Designing an antibody Fv against a lipoyl-binding domain

The target is a bacterial lipoyl-binding domain-containing protein: MSSAGQILVVVPDLGDSVTEATLTHWLAAVGTIVESGEAIAEVEAEKVNIEIPVDTRVRIDRHLVAEGDRVIIGAAIAEVTPVD

The starting Fv, numbered sequentially along each chain, is: VH: DVQLQESGPSLVKPSQTLSLTCSVTGDSVRRGQWSWIRKFPGNRLEYMGYVYVIQPPYYNPSLKSRISITRDTSKNQYYLDLNSVTTEDTATYYCANNLQDYWGQGTLVTVSA VL: DIVLTQSPATLSVTPGNSVSLSCRASQSVGDVFHWYQQKSHESPRLLIKYASTLESGIPSRFSGSGSGTDFTLSINSVETEDFGMYFCQQMNLLPWTFGGGTKLEIK

This is the structural model for those sequences.
Amino acid sequence: MSSAGQILVVVPDLGDSVTEATLTHWLAAVGTIVESGEAIAEVEAEKVNIEIPVDTRVRIDRHLVAEGDRVIIGAAIAEVTPVD
Amino acid sequence: DVQLQESGPSLVKPSQTLSLTCSVTGDSVRRGQWSWIRKFPGNRLEYMGYVYVIQPPYYNPSLKSRISITRDTSKNQYYLDLNSVTTEDTATYYCANNLQDYWGQGTLVTVSA
Amino acid sequence: DIVLTQSPATLSVTPGNSVSLSCRASQSVGDVFHWYQQKSHESPRLLIKYASTLESGIPSRFSGSGSGTDFTLSINSVETEDFGMYFCQQMNLLPWTFGGGTKLEIK
């Protein structure tokens, strides 16, 4: 079985009129496996906390931004590898 | 090794839909990232969009709502549909995986009356 | 969109000499930045990912450096098989964008 290469998680559409947020917490540590539907990070936009999930099972390879950083929609925040 | 191969028409008339297929061997389109990239005359590359296993698909805003990228896991293929083409859509179209680790050979599509 | 500006547009070199190709981003892209080679009549080939990580199977005469906005691809002792187009790409912010390319040609 060939292993999938690394791919990027980006900040998704966060809802109406939200264009930027602060990454407040990493919920998944580097090296851990996250299941489909689980959140890997929490961002704060306009005093609302929003979780960023993954839609399939992945291993977290790297965090590309630090807690406290400003992020915008479409910004790369993590490297992950899909796993079976 | 992963191999990607584009197929589809080489000539499309303006206002029609350009439809291309990428056939994948050596990996499954149900996981990873599967993208379309085009190269215009003059060597300008444009990232068109992707279908993704971990997040919803992405389409470059430059293509407005003309683009759709879909996949068929039973055939291990993914597809580009580009609606309402003009001569400005003449380019070599590539499919590519993940961080563009592998690219197809490219297919030249000419949009001409 | 993040604009990547590659320079020079064309670089003529005698085989055996070393060269550096520049790519500058209009805003920081961290190290989420890649280099590709495209030889005549071939598809692009990934050379370097994340600014400096050499892809498996790529000769060690290729190297990459830089972070943020200024990136360099270096080729030590250019070989005749190295002539062709070189493109940079950022993947830090969607839409992901490419530079306009540098043509490496025989002097």

All structures and binding effects described here are computed, not measured.

Round 1 tries heavy R31S+Q55G. Heavy Arg31 forms a salt bridge with target Asp84, while heavy Gln55 lies against target Val9 and Val10 and hydrogen-bonds to the latter's backbone. Predicted affinity is about unchanged, so the starting Fv remains the working design. Both small replacements only graze the target, but light Tyr50 gains contact with target Arg62 and Leu64, which may offset the loss.

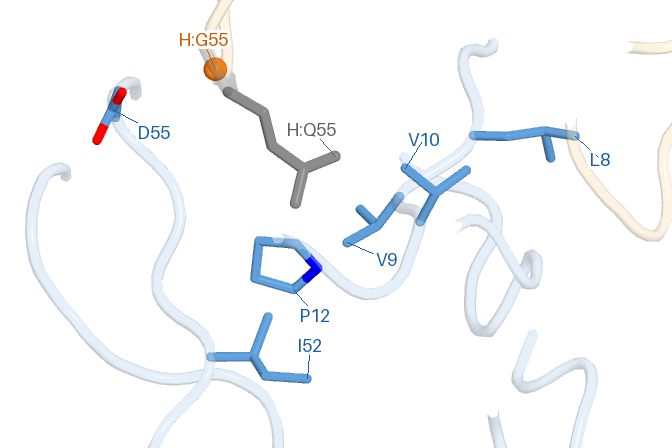
Heavy Q55G near target Val9, Val10 and Asp55, with the old side chain gray, the new one orange and target residues blue. The close-ups each come from a single predicted structure, whose polar contacts are dashed; the text goes by what most predictions agree on, which may be fewer bonds.

Round 2 combines heavy Y52F+Q55M with light D31A. Heavy Tyr52 and Gln55 hydrogen-bond to the target backbone at Leu8 and Val10, and light Asp31 pairs with target Arg62. The modelled interaction gets weaker, and the set is dropped. The Fv shifts and all three polar links disappear, plausibly because nonpolar side chains cannot supply them.

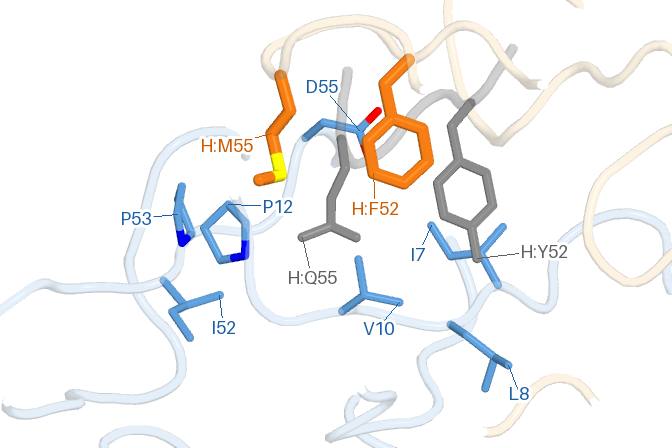
Heavy Y52F+Q55M near target Ile7, Leu8, Val10 and Pro12.

Round 3 makes one replacement, heavy N98T, at a CDR-H3 position resting on target Ile7. Predicted affinity increases, and the threonine joins the working design. It makes only faint contact itself, but the Fv repositions so that heavy Val2 and Asp27 reach target Ala4 and heavy Arg31 meets target Pro82. The benefit seems indirect, coming from a better fit against the loops at both ends of the target chain.

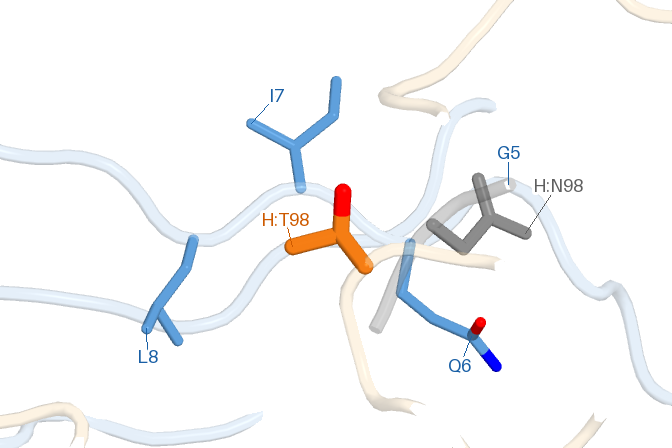
Heavy N98T beside target Gln6, Ile7 and Leu8.

Round 4 tests light L94F in CDR-L3, where the leucine contacts target Val10 and Gly74 and shares a backbone hydrogen bond with that glycine. This is predicted to diminish binding sharply, so leucine stays. Phenylalanine keeps the bond but loses target Val10, and distant heavy-chain bonds to target Ala4 break. The rigid ring probably fits poorly where a branched aliphatic side chain sat.

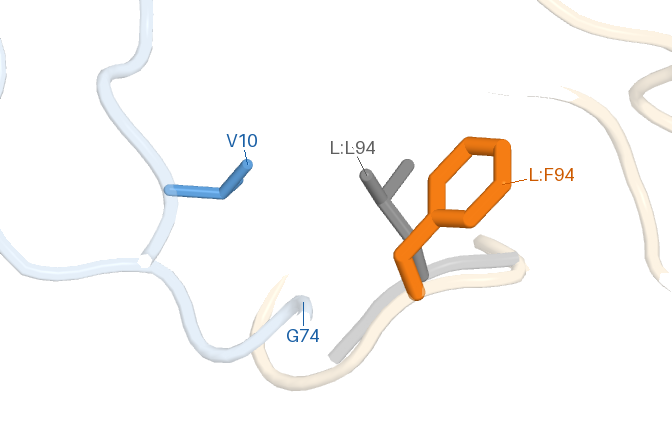
Light L94F beside target Val10 and Gly74.

Round 5 brings together heavy Y52G and light F33L+N92F. Heavy Tyr52 touches target Ile7, light Phe33 has no lasting contact, and light Asn92 bonds backbone to backbone with target Ala76. Expected binding stays level, and nothing is carried forward. Light Phe92 retains the bond and reaches target Val65, while heavy Gly52 loses contact, so a gain and a loss may cancel.

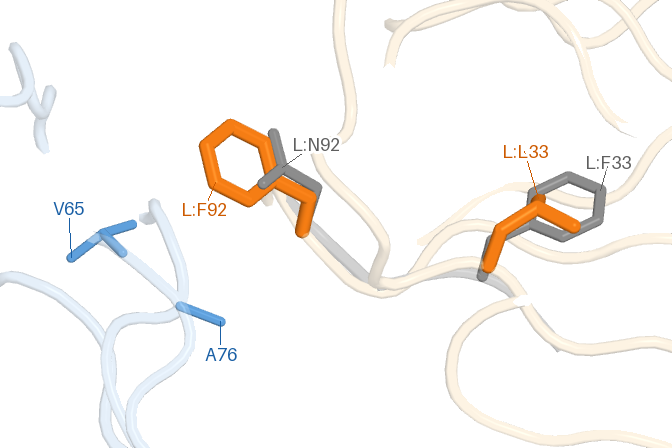
Light F33L+N92F with target Val65 and Ala76.

Round 6 tries heavy G32D+Y50A+Y102R. Heavy Gly32 skims target Gly5, Ile7 and Pro82, heavy Tyr50 brushes target Val10, and heavy Tyr102 rests on target Ala4. Predicted affinity decreases steeply, and the set is discarded. The new aspartate meets target Gly5, the Fv shifts, and several contacts with target Ala4 vanish. Crowding at the former glycine is one possible cause, though losing either tyrosine could also matter.

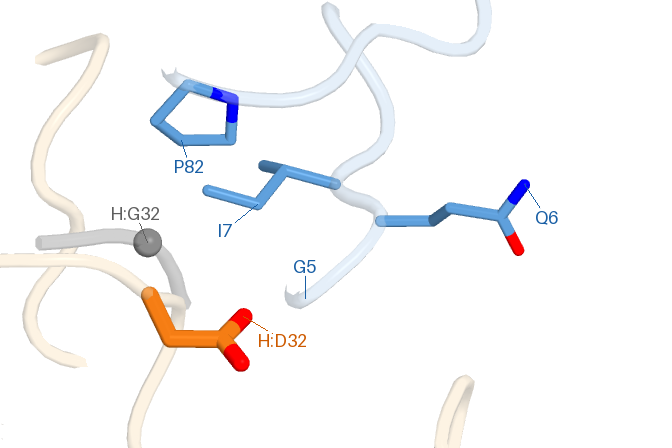
Heavy G32D near target Gly5, Gln6, Ile7 and Pro82.

Round 7 pairs heavy I54V+T98D with light Y50H. Heavy Ile54 touches target Asp55, heavy Thr98 grazes the target's N-terminal segment, and light Tyr50 lies against target Arg62 and Leu64 while hydrogen-bonding to target Glu79. The combination is expected to hurt and is left out. Histidine still bonds to the glutamate but loses the tyrosine's other partners, and the new aspartate sits on target Ile7. The Fv gives up its round 3 contacts with target Ala4 and Pro82, which may explain the decline.

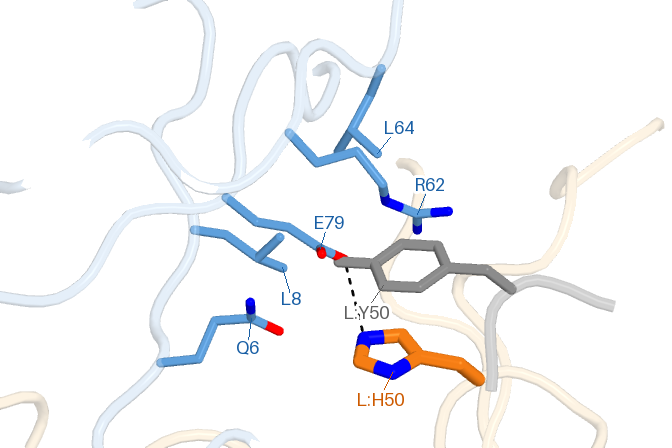
Light Y50H among target Gln6, Arg62, Leu64 and Glu79.

Round 8 tests light G30K+N92F. Light Gly30 has no stable partner, and light Asn92 offers only its backbone bond to target Ala76. The modelled interaction gets stronger, and both replacements enter the working design. The lysine forms a salt bridge with target Asp69 and leans on target Val65. The phenylalanine covers target Val65 and Ala75 with the backbone bond intact. Covering a hydrophobic patch while pairing a nearby charge is a likely explanation, although neither replacement is tested alone.

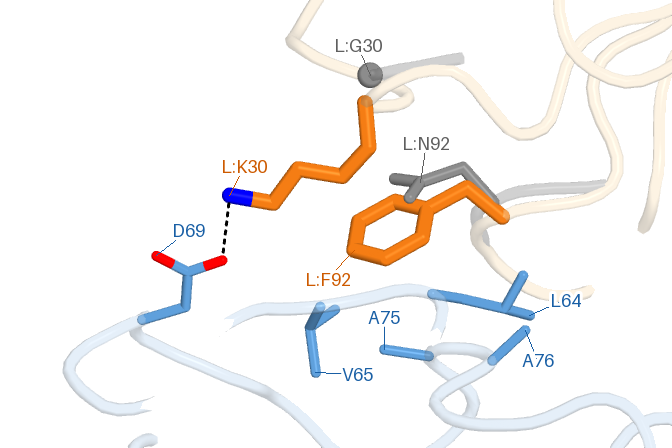
Light G30K+N92F near target Val65, Asp69, Ala75 and Ala76.

Round 9 makes heavy I54N+T98F. Heavy Ile54 contacts target Asp55, and heavy Thr98 now sits against target Gln6, hydrogen-bonding to its backbone. Predicted affinity decreases greatly, so neither is kept. The asparagine makes little contact. The phenylalanine spreads over target Gln6, Ile7 and Leu8, but the threonine's bond is gone, as is that from heavy Asn97 to target Ala4. Extra bulk here may disturb the close approach to the target backbone.

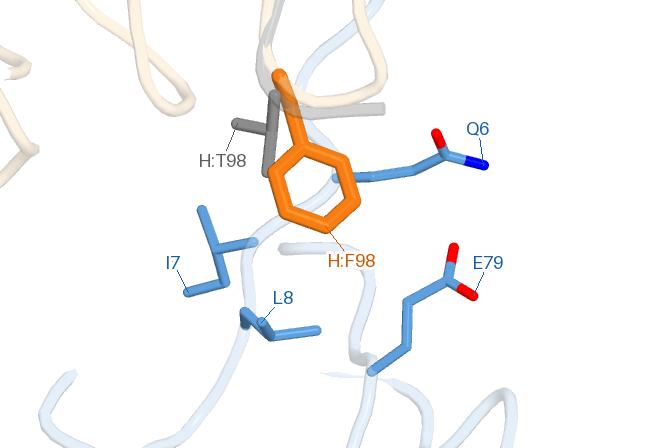
Heavy T98F near target Gln6, Ile7 and Leu8.

Round 10 combines heavy R31H with light Y50Q+M91V. Heavy Arg31 engages target Pro82 and Asp84, light Tyr50 meets target Arg62, Leu64 and Glu79, and light Met91 touches target Leu8. The modelled interaction gets much weaker, and the working design stands. Valine still reaches target Leu8, but histidine loses contact and glutamine keeps only the bond to target Glu79. Losing a salt bridge and an aromatic surface together probably contributes, and the Fv also shifts.

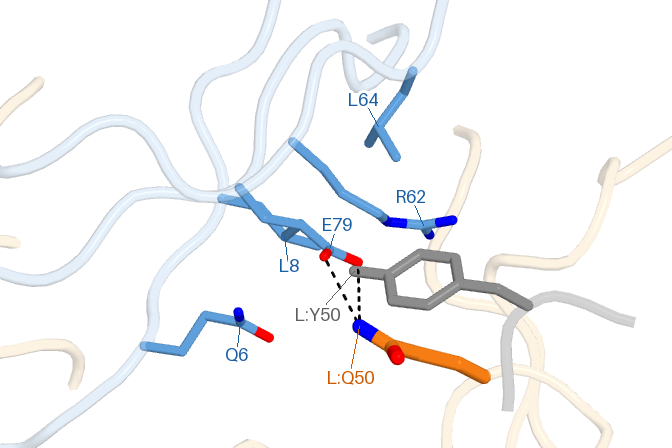
Light Y50Q among target Arg62, Leu64 and Glu79.

Round 11 tries heavy R31N+W34F+N97M. The arginine pairs with target Asp84, while heavy Trp34 and Asn97 both contact target Ala4, the asparagine also bonding to its backbone. Predicted affinity hardly moves, and the set is not adopted. Those interactions are lost, but heavy Asn31 still touches target Pro82 and heavy Gln100 picks up a backbone bond to target Ala4, perhaps compensating.

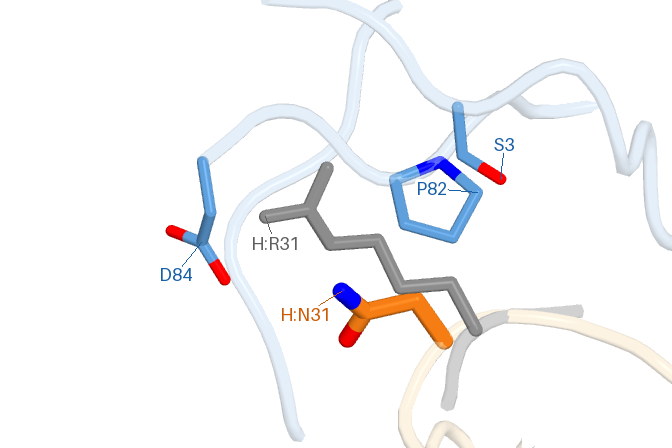
Heavy R31N near target Ser3, Pro82 and Asp84.

Round 12 joins heavy G26N+T98S to light L94K. Heavy Gly26 brushes target Met1 and Ser2, heavy Thr98 holds target Gln6, and light Leu94 engages target Val10 and Gly74. These replacements are expected to hurt badly and are dropped. The asparagine has no lasting contact, serine preserves the threonine's hydrogen bond, and lysine loses both the valine contact and the backbone bond to the glycine. A charge at this hydrophobic spot is a reasonable suspect, consistent with the preference for leucine in round 4.

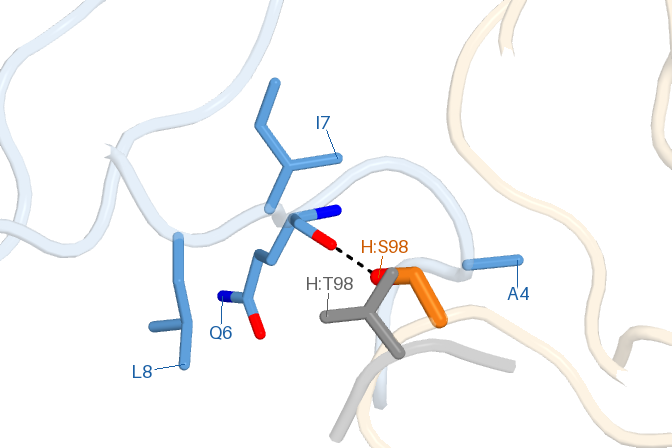
Heavy T98S near target Ala4, Gln6, Ile7 and Leu8.

Round 13 tests heavy G32V with light F92L. The glycine lies close to target Gly5 through Ile7, and the phenylalanine covers target Val65 and Ala75. The pair is predicted to diminish binding greatly and is set aside. Leucine keeps only the backbone bond to target Ala76, while valine presses on target Gly5 and several contacts with target Ala4 disappear. There may be too much bulk at the heavy position and too little reach at the light one.

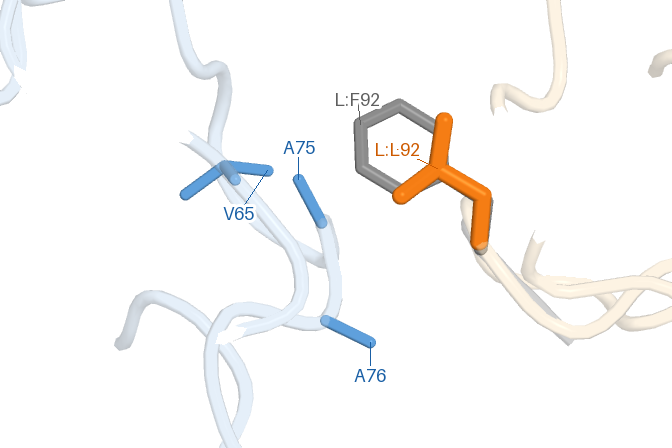
Light F92L beside target Val65, Ala75 and Ala76.

Round 14 makes heavy D27N+Y52Q+V53G. Heavy Asp27 touches target Ala4 and bonds to its backbone, heavy Tyr52 contacts target Ile7 and bonds to target Asp55, and heavy Val53 has no regular partner. Predicted affinity increases, and all three pass into the working design. Their own contacts do not explain this, since only the asparagine's touch on target Ala4 remains. The loops may settle more favorably, as heavy Arg31 gains target Thr56 and a bond to the backbone of target Val83, and heavy Leu99 reaches target Leu8.

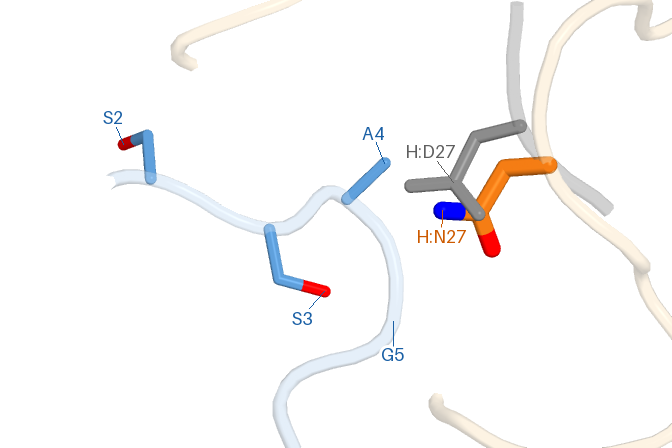
Heavy D27N near target Ser2, Ser3, Ala4 and Gly5.

Round 15 tries light L93E+L94F. Light Leu93 lies across target Ile72, Gly74 and Ala75, and light Leu94 meets target Val10 and Gly74. The modelled interaction gets far weaker, so both leucines stay. Glutamate retains only target Ile72, phenylalanine makes scant contact and lacks the backbone bond, and the Fv moves. This nonpolar surface seems poorly suited to a charge next to a bulky ring.

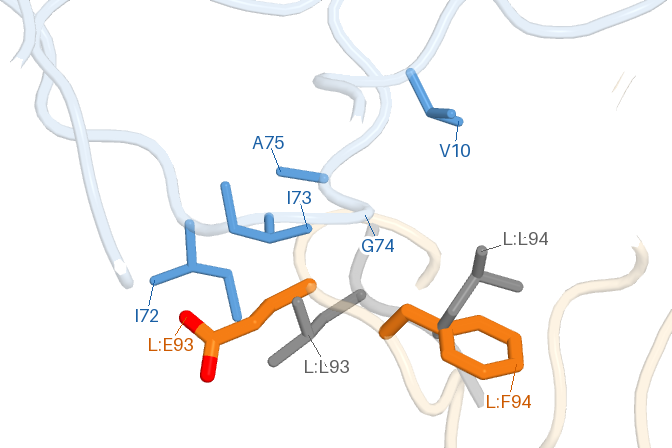
Light L93E+L94F near target Val10, Ile72, Gly74 and Ala75.

Round 16 tests heavy R30I+G32A+Y102K. Heavy Arg30 has no lasting contact, heavy Gly32 skims the target's N-terminal segment, and heavy Tyr102 rests on target Ala4. Predicted affinity decreases, and the set is not kept. Alanine reaches target Gln6, but neither isoleucine nor lysine engages, and heavy Val2 and Asn27 let go of target Ala4. Looser contact around that residue is again a plausible cause.

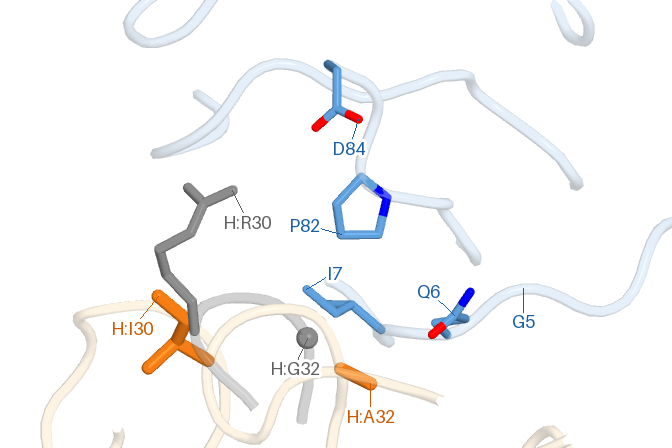
Heavy R30I+G32A with target Gly5, Gln6, Ile7 and Pro82.

The best design carries heavy D27N+Y52Q+V53G+N98T and light G30K+N92F, and is predicted to bind far more strongly than the starting Fv: VH: DVQLQESGPSLVKPSQTLSLTCSVTGNSVRRGQWSWIRKFPGNRLEYMGYVQGIQPPYYNPSLKSRISITRDTSKNQYYLDLNSVTTEDTATYYCANTLQDYWGQGTLVTVSA VL: DIVLTQSPATLSVTPGNSVSLSCRASQSVKDVFHWYQQKSHESPRLLIKYASTLESGIPSRFSGSGSGTDFTLSINSVETEDFGMYFCQQMFLLPWTFGGGTKLEIK

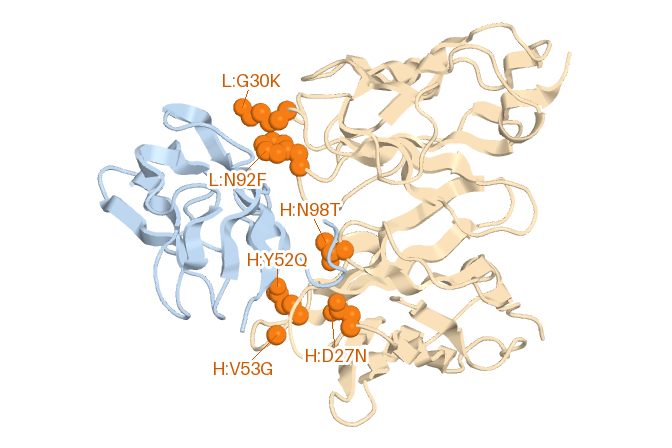
The whole final complex, with the target pale blue, the binder pale orange and side chains that differ from the start as orange spheres.

On the light chain, the predictions favor hydrophobic coverage flanked by complementary charges. Light Leu93 and Leu94 suit the surface around target Val10, Ile72 and Gly74, and aromatic light Phe92 and Tyr50 suit target Val65 and Leu64. Light Lys30 and Asp31 pair with target Asp69 and Arg62, while the CDR-L3 backbone bonds to target Gly74 and Ala76. Light Met91, light Trp96 and heavy Leu99 give target Leu8 nonpolar neighbors.

On the heavy chain, they favor a compact threonine at 98, polar Gln33 and Asn97 to bond with the target backbone, and aromatic Trp34 and Tyr102 around target Ala4. Heavy Arg31 suits the target's acidic C-terminus, though its salt bridge appears dispensable in some combinations, and heavy positions 52 and 53 need not be hydrophobic. The clearest thing to avoid is phenylalanine at light 94. Charges at light 93 or 94, anything larger than glycine at heavy 32, a ring at heavy 98, and loss of light Tyr50 or heavy Tyr102 also look unfavorable, but that evidence comes only from combined replacements.